# Editing a Nanobody Against a DUF2384 Domain-Containing Protein

The starting design is a 122-residue nanobody that sits against a largely helical patch of its target, a DUF2384 domain-containing protein from Gammaproteobacteria. All structures and binding outcomes here are computed predictions, and none comes from an experiment.

Target sequence: MNNTNIISDYMNDTEFTPKKTEGALNVALNILDKWSLSDDEKHKILGLTQSSTAINVSDIASSASTELQFRLSIIIGLKGDLRAATSSNELMSNWLKRPLSNGETPLEVLSSDDYDKMLSLRARAKSLAW

Starting nanobody: QVQLVESGGGLVQAGGSLRLSCAASGLTSSKPIMGWFRQAPGKEREFVAAITWGGTTDYADSVKGRFTISRDNSKNTQYLQMNSLKPEDTAVYYCAALALSPGNPFILYAYWGQGTQVTVSS

This is the structural model for those sequences.
Amino acid sequence: MNNTNIISDYMNDTEFTPKKTEGALNVALNILDKWSLSDDEKHKILGLTQSSTAINVSDIASSASTELQFRLSIIIGLKGDLRAATSSNELMSNWLKRPLSNGETPLEVLSSDDYDKMLSLRARAKSLAW
Amino acid sequence: QVQLVESGGGLVQAGGSLRLSCAASGLTSSKPIMGWFRQAPGKEREFVAAITWGGTTDYADSVKGRFTISRDNSKNTQYLQMNSLKPEDTAVYYCAALALSPGNPFILYAYWGQGTQVTVSS
């Protein structure tokens, strides 16, 4: 599956301005902090290649790719999906680390370049609050 | 208005097979995540399988290797092939479509079918 097609289909008509990207990035970073993720883990989930560099939200948002916008939408959306089932950040963090049926964890999927699998995570998380 | 219509449920003996179909219409998003969930008497609904627009599949551990989800994107229709059925697969099976809210990529809205009964006798 072509990742570019998935991203453009998902983000079409909803592309973020730099200001909206900055807001989404701040929200996502707070979510990742509450999930107790390390700086290295945050960099991987955001698709940032320099894990030792402090995240400068304004600089990143001003040049943000549609891939970053997609990842931010997944993180924020996933938080909302999980929040419907639990208010506990610890339980959400535990869910991210529990292997799926294929042995991958949700955290590993979020850290990958497989955007279609990230959408599948949304469906799995959504099912918890039925 | 969104409609999901299931078909293919019924009574089957253990070891048998069934194929469920679900056609979706009226979705404002043309690229929903589609899936199946089930609810046995006295239990909460549980995830069975899902398939993204791009074809990525996901299965509950209890059905992996026995059930296969597929979709025909041109018809907004998904299918669940259920092989090697067991009495514990007995449940009402619900078709689902998960679509983005217009203009808001953070919210997935869930649409549900009315459910179809699958009964597996021993």

Residues are numbered sequentially along each chain, not by an antibody scheme. The nanobody's CDR1 meets target Asp9 and Leu119, while CDR2 lies along target Asp116, Lys117 and Arg124. CDR3 reaches from target Tyr10 and Phe16 across to Arg122 and Lys126, and the framework touches the target's tail around Trp130.

Each mutant carries one edit and is compared with the current lead, the best design up to that point.

## CDR2 and the helix from target Asp116 to Arg124

The first edit is Thr52 to Val, in CDR2. The threonine rests against target Asp116 and hydrogen bonds to it. There is reason to expect that this edit makes binding stronger, and the mutant becomes the current lead. Valine gives up the hydrogen bond but touches target Leu119 and Ser120 as well as Asp116, and binder Trp53 now meets target Asp9. A compact, nonpolar side chain probably fits this spot more snugly.

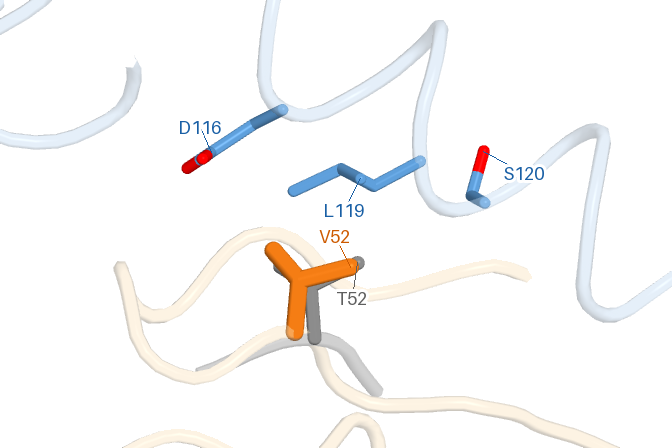
Thr52 to Val, with the old side chain in gray, the new one in orange, and target Asp116, Leu119 and Ser120 in blue. In every panel, a dashed line is a polar contact in that particular model; the description keeps to bonds found in a majority of the models.

Further along CDR2, Asp58 changes to Ala. The aspartate touches target Ser120 and forms a salt bridge with Arg124. According to the structural model, the edit decreases binding, so Asp58 stays. Alanine only grazes Ser120 and offers Arg124 no opposite charge, which is the likely cost.

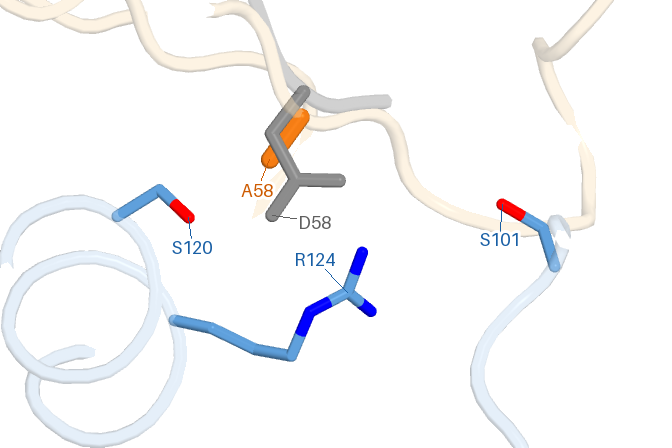
Asp58 to Ala, shown with target Ser101, Ser120 and Arg124.

Next comes Ala50 to Tyr, at a CDR2 position that only brushes target Ala123. With tyrosine installed, the nanobody is predicted to be an inferior binder, and the edit is dropped. The new side chain lies against Ala123 and hydrogen bonds to its backbone, but binder Phe47, Trp53 and Asp58 each lose contact elsewhere. The added bond apparently fails to pay for that rearrangement.

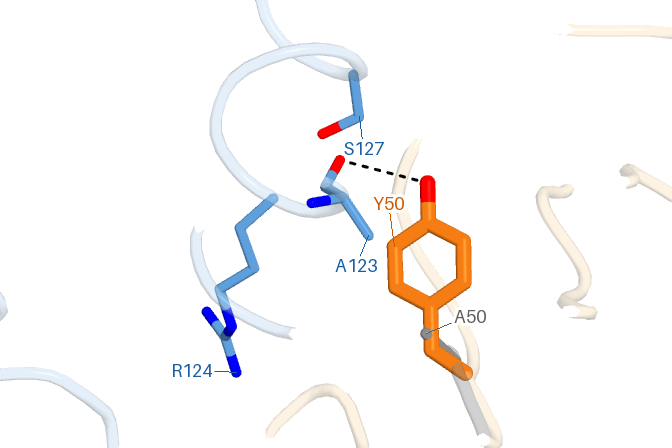
Ala50 to Tyr, beside target Ala123, Arg124 and Ser127.

The same lightly engaged Ala50 now changes to Phe. Binding is expected to be neither stronger nor weaker, and the current lead keeps its alanine. The ring reaches target Ala123, Ser127 and Trp130, while binder Phe47, Asp58 and Asp61 give up contacts. Gains and losses may cancel here, and tyrosine's extra hydroxyl may be harder to accommodate than the ring alone.

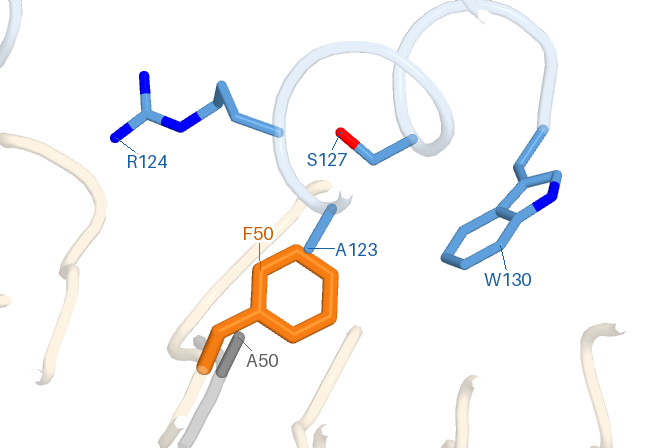
Ala50 to Phe, beside target Ala123, Arg124, Ser127 and Trp130.

## The CDR2 turn and the CDR3 contacts near target Lys126

In CDR3, Leu108 changes to Arg. The leucine lies against target Arg122 and Lys126, and its backbone hydrogen bonds to Lys126. The model predicts that this edit greatly decreases binding, so it is set aside. Arginine still touches Arg122, but brings a like charge close to it. The Lys126 contacts disappear, as does the backbone hydrogen bond from binder Phe106 to Arg122. Repulsion probably compounds the loss of leucine's fit.

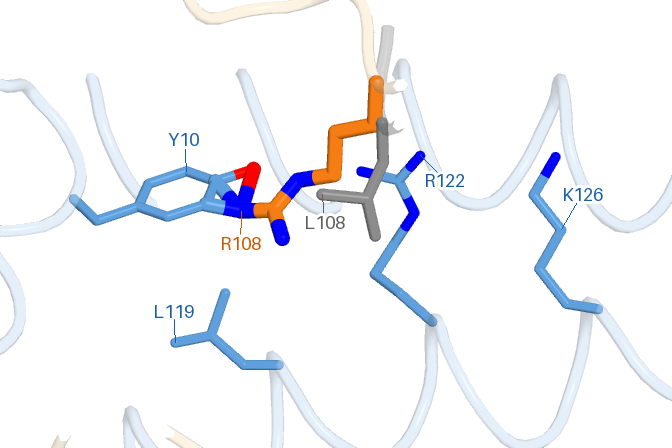
Leu108 to Arg, with target Tyr10, Leu119, Arg122 and Lys126.

Gly55 to Ala adds a methyl group in the CDR2 turn, where the glycine makes only glancing contact with target Asp116. With alanine installed, the nanobody should prove an equivalent binder by prediction, and the current lead is unchanged. Alanine finds no consistent partner on the target, so the methyl seems to have little to contribute.

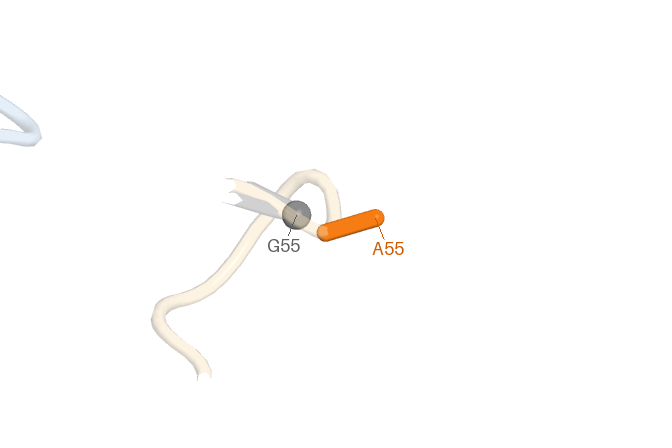
Gly55 to Ala, with no target residue near enough to be drawn.

Leu108 to Gly removes the side chain that rests on target Arg122 and Lys126. There is reason to expect weaker binding, and leucine is retained. The backbone hydrogen bond to Lys126 survives, but the packing against both residues is gone. This suggests that the leucine side chain matters in its own right, perhaps by covering the hydrocarbon stems of these long basic residues.

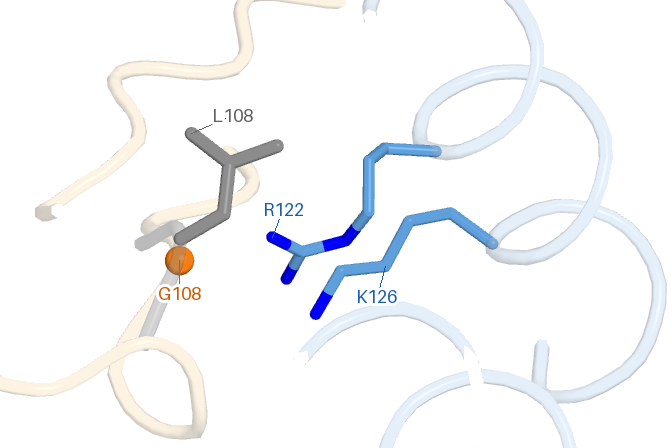
Leu108 to Gly, opposite target Arg122 and Lys126.

Another CDR3 edit is Leu98 to Arg, replacing a side chain that touches target Ala123 and Lys126. According to the structural model, binding decreases sharply, so the mutant goes no further. Arginine keeps contact with Lys126 but loses Ala123, and several framework and CDR2 contacts shift. A positive charge is probably a poor match for a site between a methyl group and a lysine.

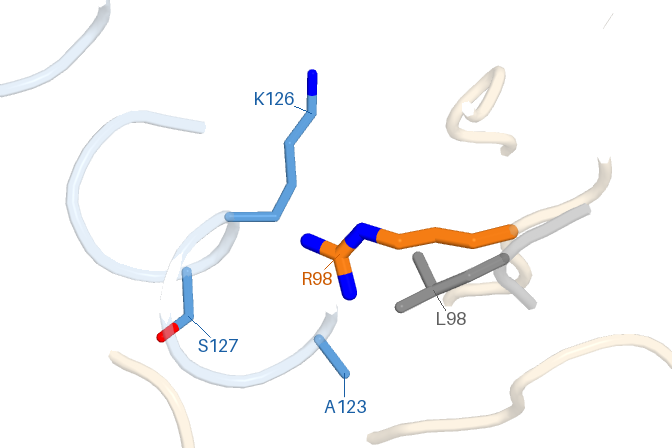
Leu98 to Arg, near target Ala123, Lys126 and Ser127.

## The polar side chains of CDR2

Asp58 to Asn keeps the shape of the salt-bridge partner of target Arg124 while removing its charge. With this edit installed, the nanobody is predicted to be a poorer binder, and Asp58 remains. Asparagine hydrogen bonds to Arg124, but the salt bridge and the Ser120 contact are lost. A neutral hydrogen bond appears to be an incomplete substitute for the charge pair.

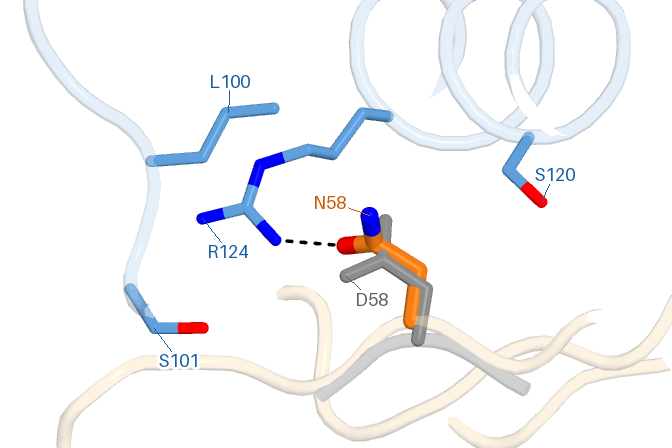
Asp58 to Asn, with the target's Leu100, Ser101, Ser120 and Arg124.

Thr56 to Ser trims a methyl group from a residue that touches target Asp116 and hydrogen bonds to it. The expectation is that binding becomes neither stronger nor weaker, so the current lead keeps threonine. Serine preserves both interactions, suggesting that the methyl is dispensable while the hydroxyl remains.

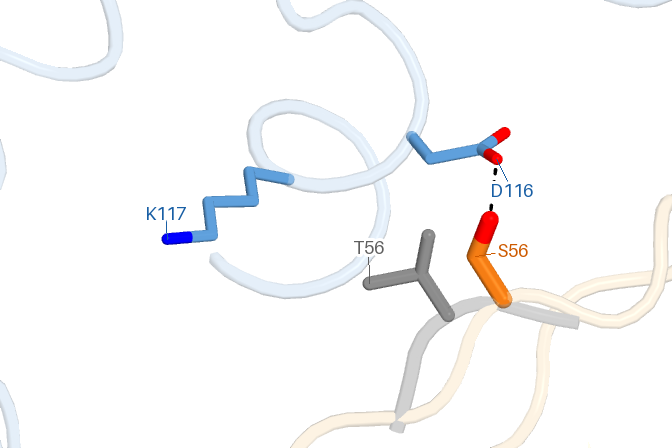
Thr56 to Ser, next to target Asp116 and Lys117.

## Around target Tyr10 and Leu119

Binder Leu100, a CDR3 residue resting against target Tyr10, changes to Phe. In the structural model, this leaves binding essentially unaffected, and the edit is not carried forward. Phenylalanine keeps Tyr10 and also reaches Leu119, while binder Trp53 loses touch with target Asp9. Extra nonpolar surface seems to bring no net benefit here.

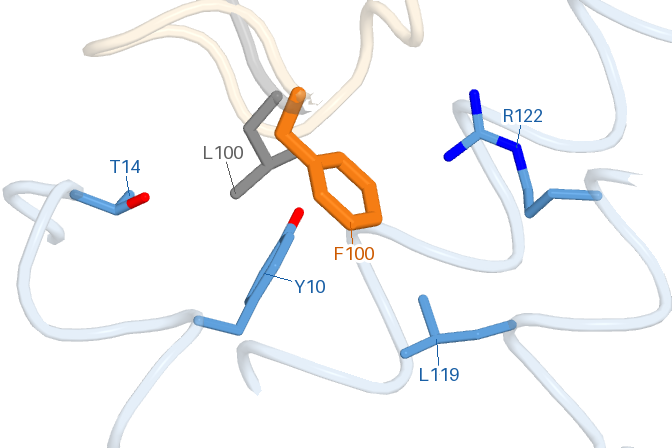
Binder Leu100 to Phe, with target Tyr10, Thr14, Leu119 and Arg122.

In CDR1, Ile33 to Val shortens a side chain that lies against target Leu119. With valine installed, the nanobody is expected to prove an inferior binder, so isoleucine stays. Valine makes no lasting target contact, and binder Leu98 also slips away from target Lys126. Isoleucine's extra carbon is probably what spans the gap to Leu119.

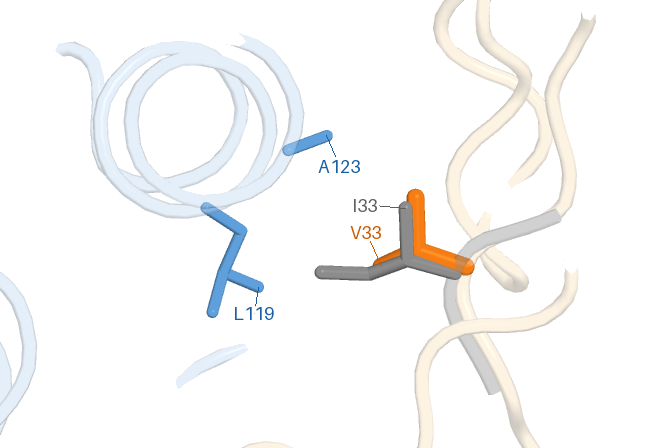
Ile33 to Val, facing target Leu119 and Ala123.

Binder Leu100 to Ile moves the branch point of the side chain that meets target Tyr10. There is reason to expect about the same binding, and the current lead stands. Isoleucine touches Tyr10 just as leucine does. Together with the phenylalanine mutant, this suggests that the exact nonpolar shape matters little at this position.

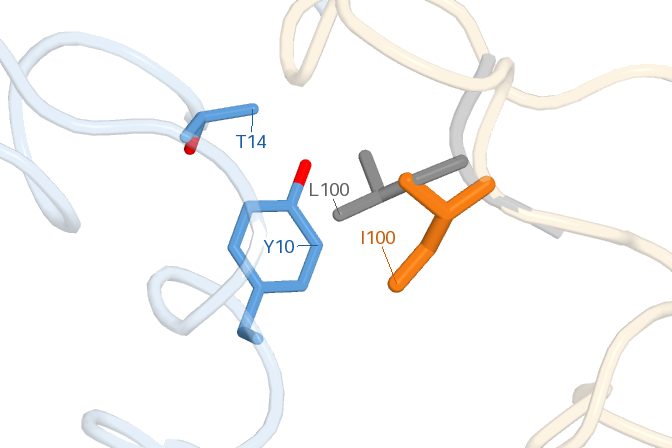
Binder Leu100 to Ile, beside target Tyr10 and Thr14.

## Opposite target Arg124 and Arg122

Asp58 to Ser puts a small hydroxyl side chain in place of the carboxylate paired with target Arg124. The model indicates decreased binding, and the edit is discarded. Serine only skims target Ser120 and Arg124. Alanine, asparagine and serine all lack the salt bridge and all fall short, which points to the negative charge as the useful feature.

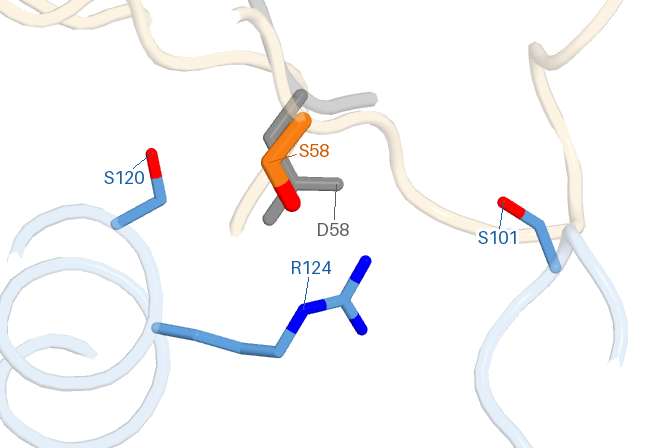
Asp58 to Ser, with target Ser101, Ser120 and Arg124.

Leu108 to Asp places a negative charge where leucine lies against target Arg122 and Lys126. With aspartate installed, the nanobody is predicted to be a weaker binder, so Leu108 is kept. A salt bridge to Arg122 does form, but the aspartate also comes close to the like charge of target Asp81 and loses Lys126. Binder Phe106 loses its hold on target Phe16 and Arg122. With charges of both signs nearby, the site seems better served by an uncharged side chain that fills it.

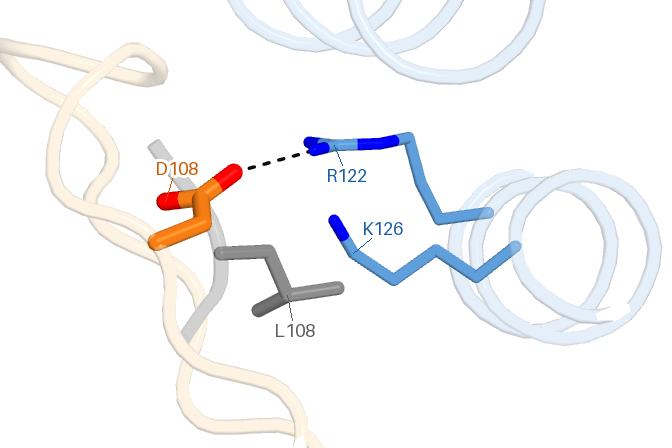
Leu108 to Asp, opposite target Arg122 and Lys126.

## The target's Tyr10 to Thr14 stretch and Asp116

Binder Leu100, whose partner is target Tyr10, now changes to Arg. There is reason to expect that this edit makes binding stronger, and the mutant becomes the current lead, carrying Val52 and Arg100. Arginine still lies against Tyr10, and adds hydrogen bonds to the Tyr10 backbone and to Thr14, plus a salt bridge with Asp13. Binder Trp53 also gains a hydrogen bond to target Asp9. Arginine's stem probably does leucine's job while its tip engages polar groups that phenylalanine and isoleucine cannot.

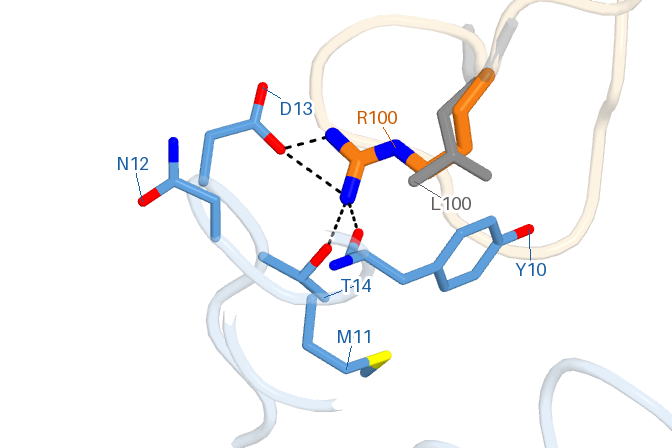
Binder Leu100 to Arg, along target Tyr10, Met11, Asn12, Asp13 and Thr14.

Back in CDR2, Val52 changes to Arg. The valine nestles against target Asp116, Leu119 and Ser120. According to the structural model, binding falls steeply, so valine is retained. Arginine forms a salt bridge with Asp116 and still touches Leu119, but it loses Ser120, and binder Trp53 parts from target Asp9. The long side chain is probably too bulky for a space that suits valine, despite the favorable charge.

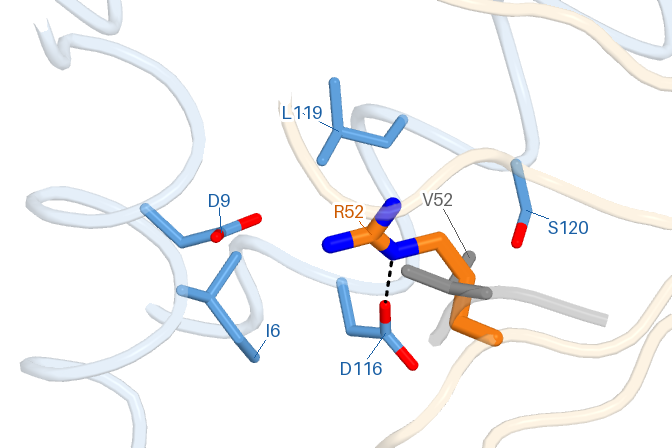
Val52 to Arg, among target Ile6, Asp9, Asp116, Leu119 and Ser120.

Gly54 to Ser adds a side chain in the CDR2 turn, where glycine only grazes target Ile6 and Asp116. With serine installed, the nanobody is predicted to be a superior binder, and this mutant becomes the current lead. Serine rests against Asp116 and hydrogen bonds to it. Its small hydroxyl likely adds a partner for the carboxylate without crowding the neighbors.

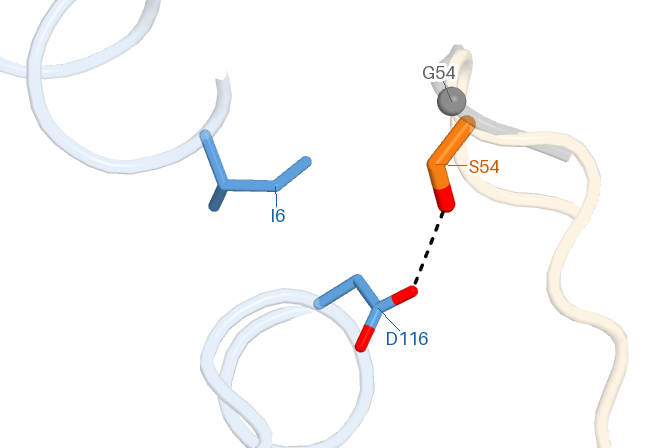
Gly54 to Ser, near target Ile6 and Asp116.

## The assembled interface

The best design overall combines Thr52 to Val, Gly54 to Ser and Leu100 to Arg. It is predicted to bind far better than the starting nanobody, and its modelled interface is a confident one.

Final nanobody: QVQLVESGGGLVQAGGSLRLSCAASGLTSSKPIMGWFRQAPGKEREFVAAIVWSGTTDYADSVKGRFTISRDNSKNTQYLQMNSLKPEDTAVYYCAALARSPGNPFILYAYWGQGTQVTVSS

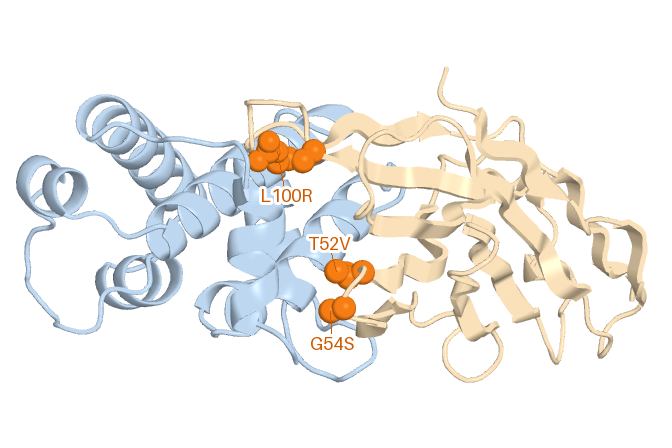
The whole final complex, with the target in pale blue, the nanobody in pale orange and the changed side chains as orange spheres.

## What this target wants from a binder

Around target Asp116 and Leu119, the predictions favor small, well-fitted side chains: valine at binder position 52, serine at 54, and threonine or serine at 56. Binder Ile33 supplies the reach to Leu119 that valine lacks.

Charge is favored at particular sites. Binder Asp58 pairs with target Arg124, and binder Arg100 engages target Tyr10 and Thr14. The salt bridge from Arg100 to Asp13 is not among the final model's contacts, so it is the less certain part of that gain.

Along target Arg122, Ala123 and Lys126, the predictions favor leucines at binder positions 98 and 108. Binder Lys31, Trp53, Pro105 and Phe106 and several framework residues also carry the modelled interface, although no edit tests them.

The predictions argue against arginine at binder positions 52, 98 and 108, against aspartate or glycine at 108, against neutralizing 58, and against tyrosine at 50. Extra nonpolar bulk at 50, 55 or 100 brings no predicted gain. A new salt bridge or hydrogen bond appears to help only when the surrounding fit survives.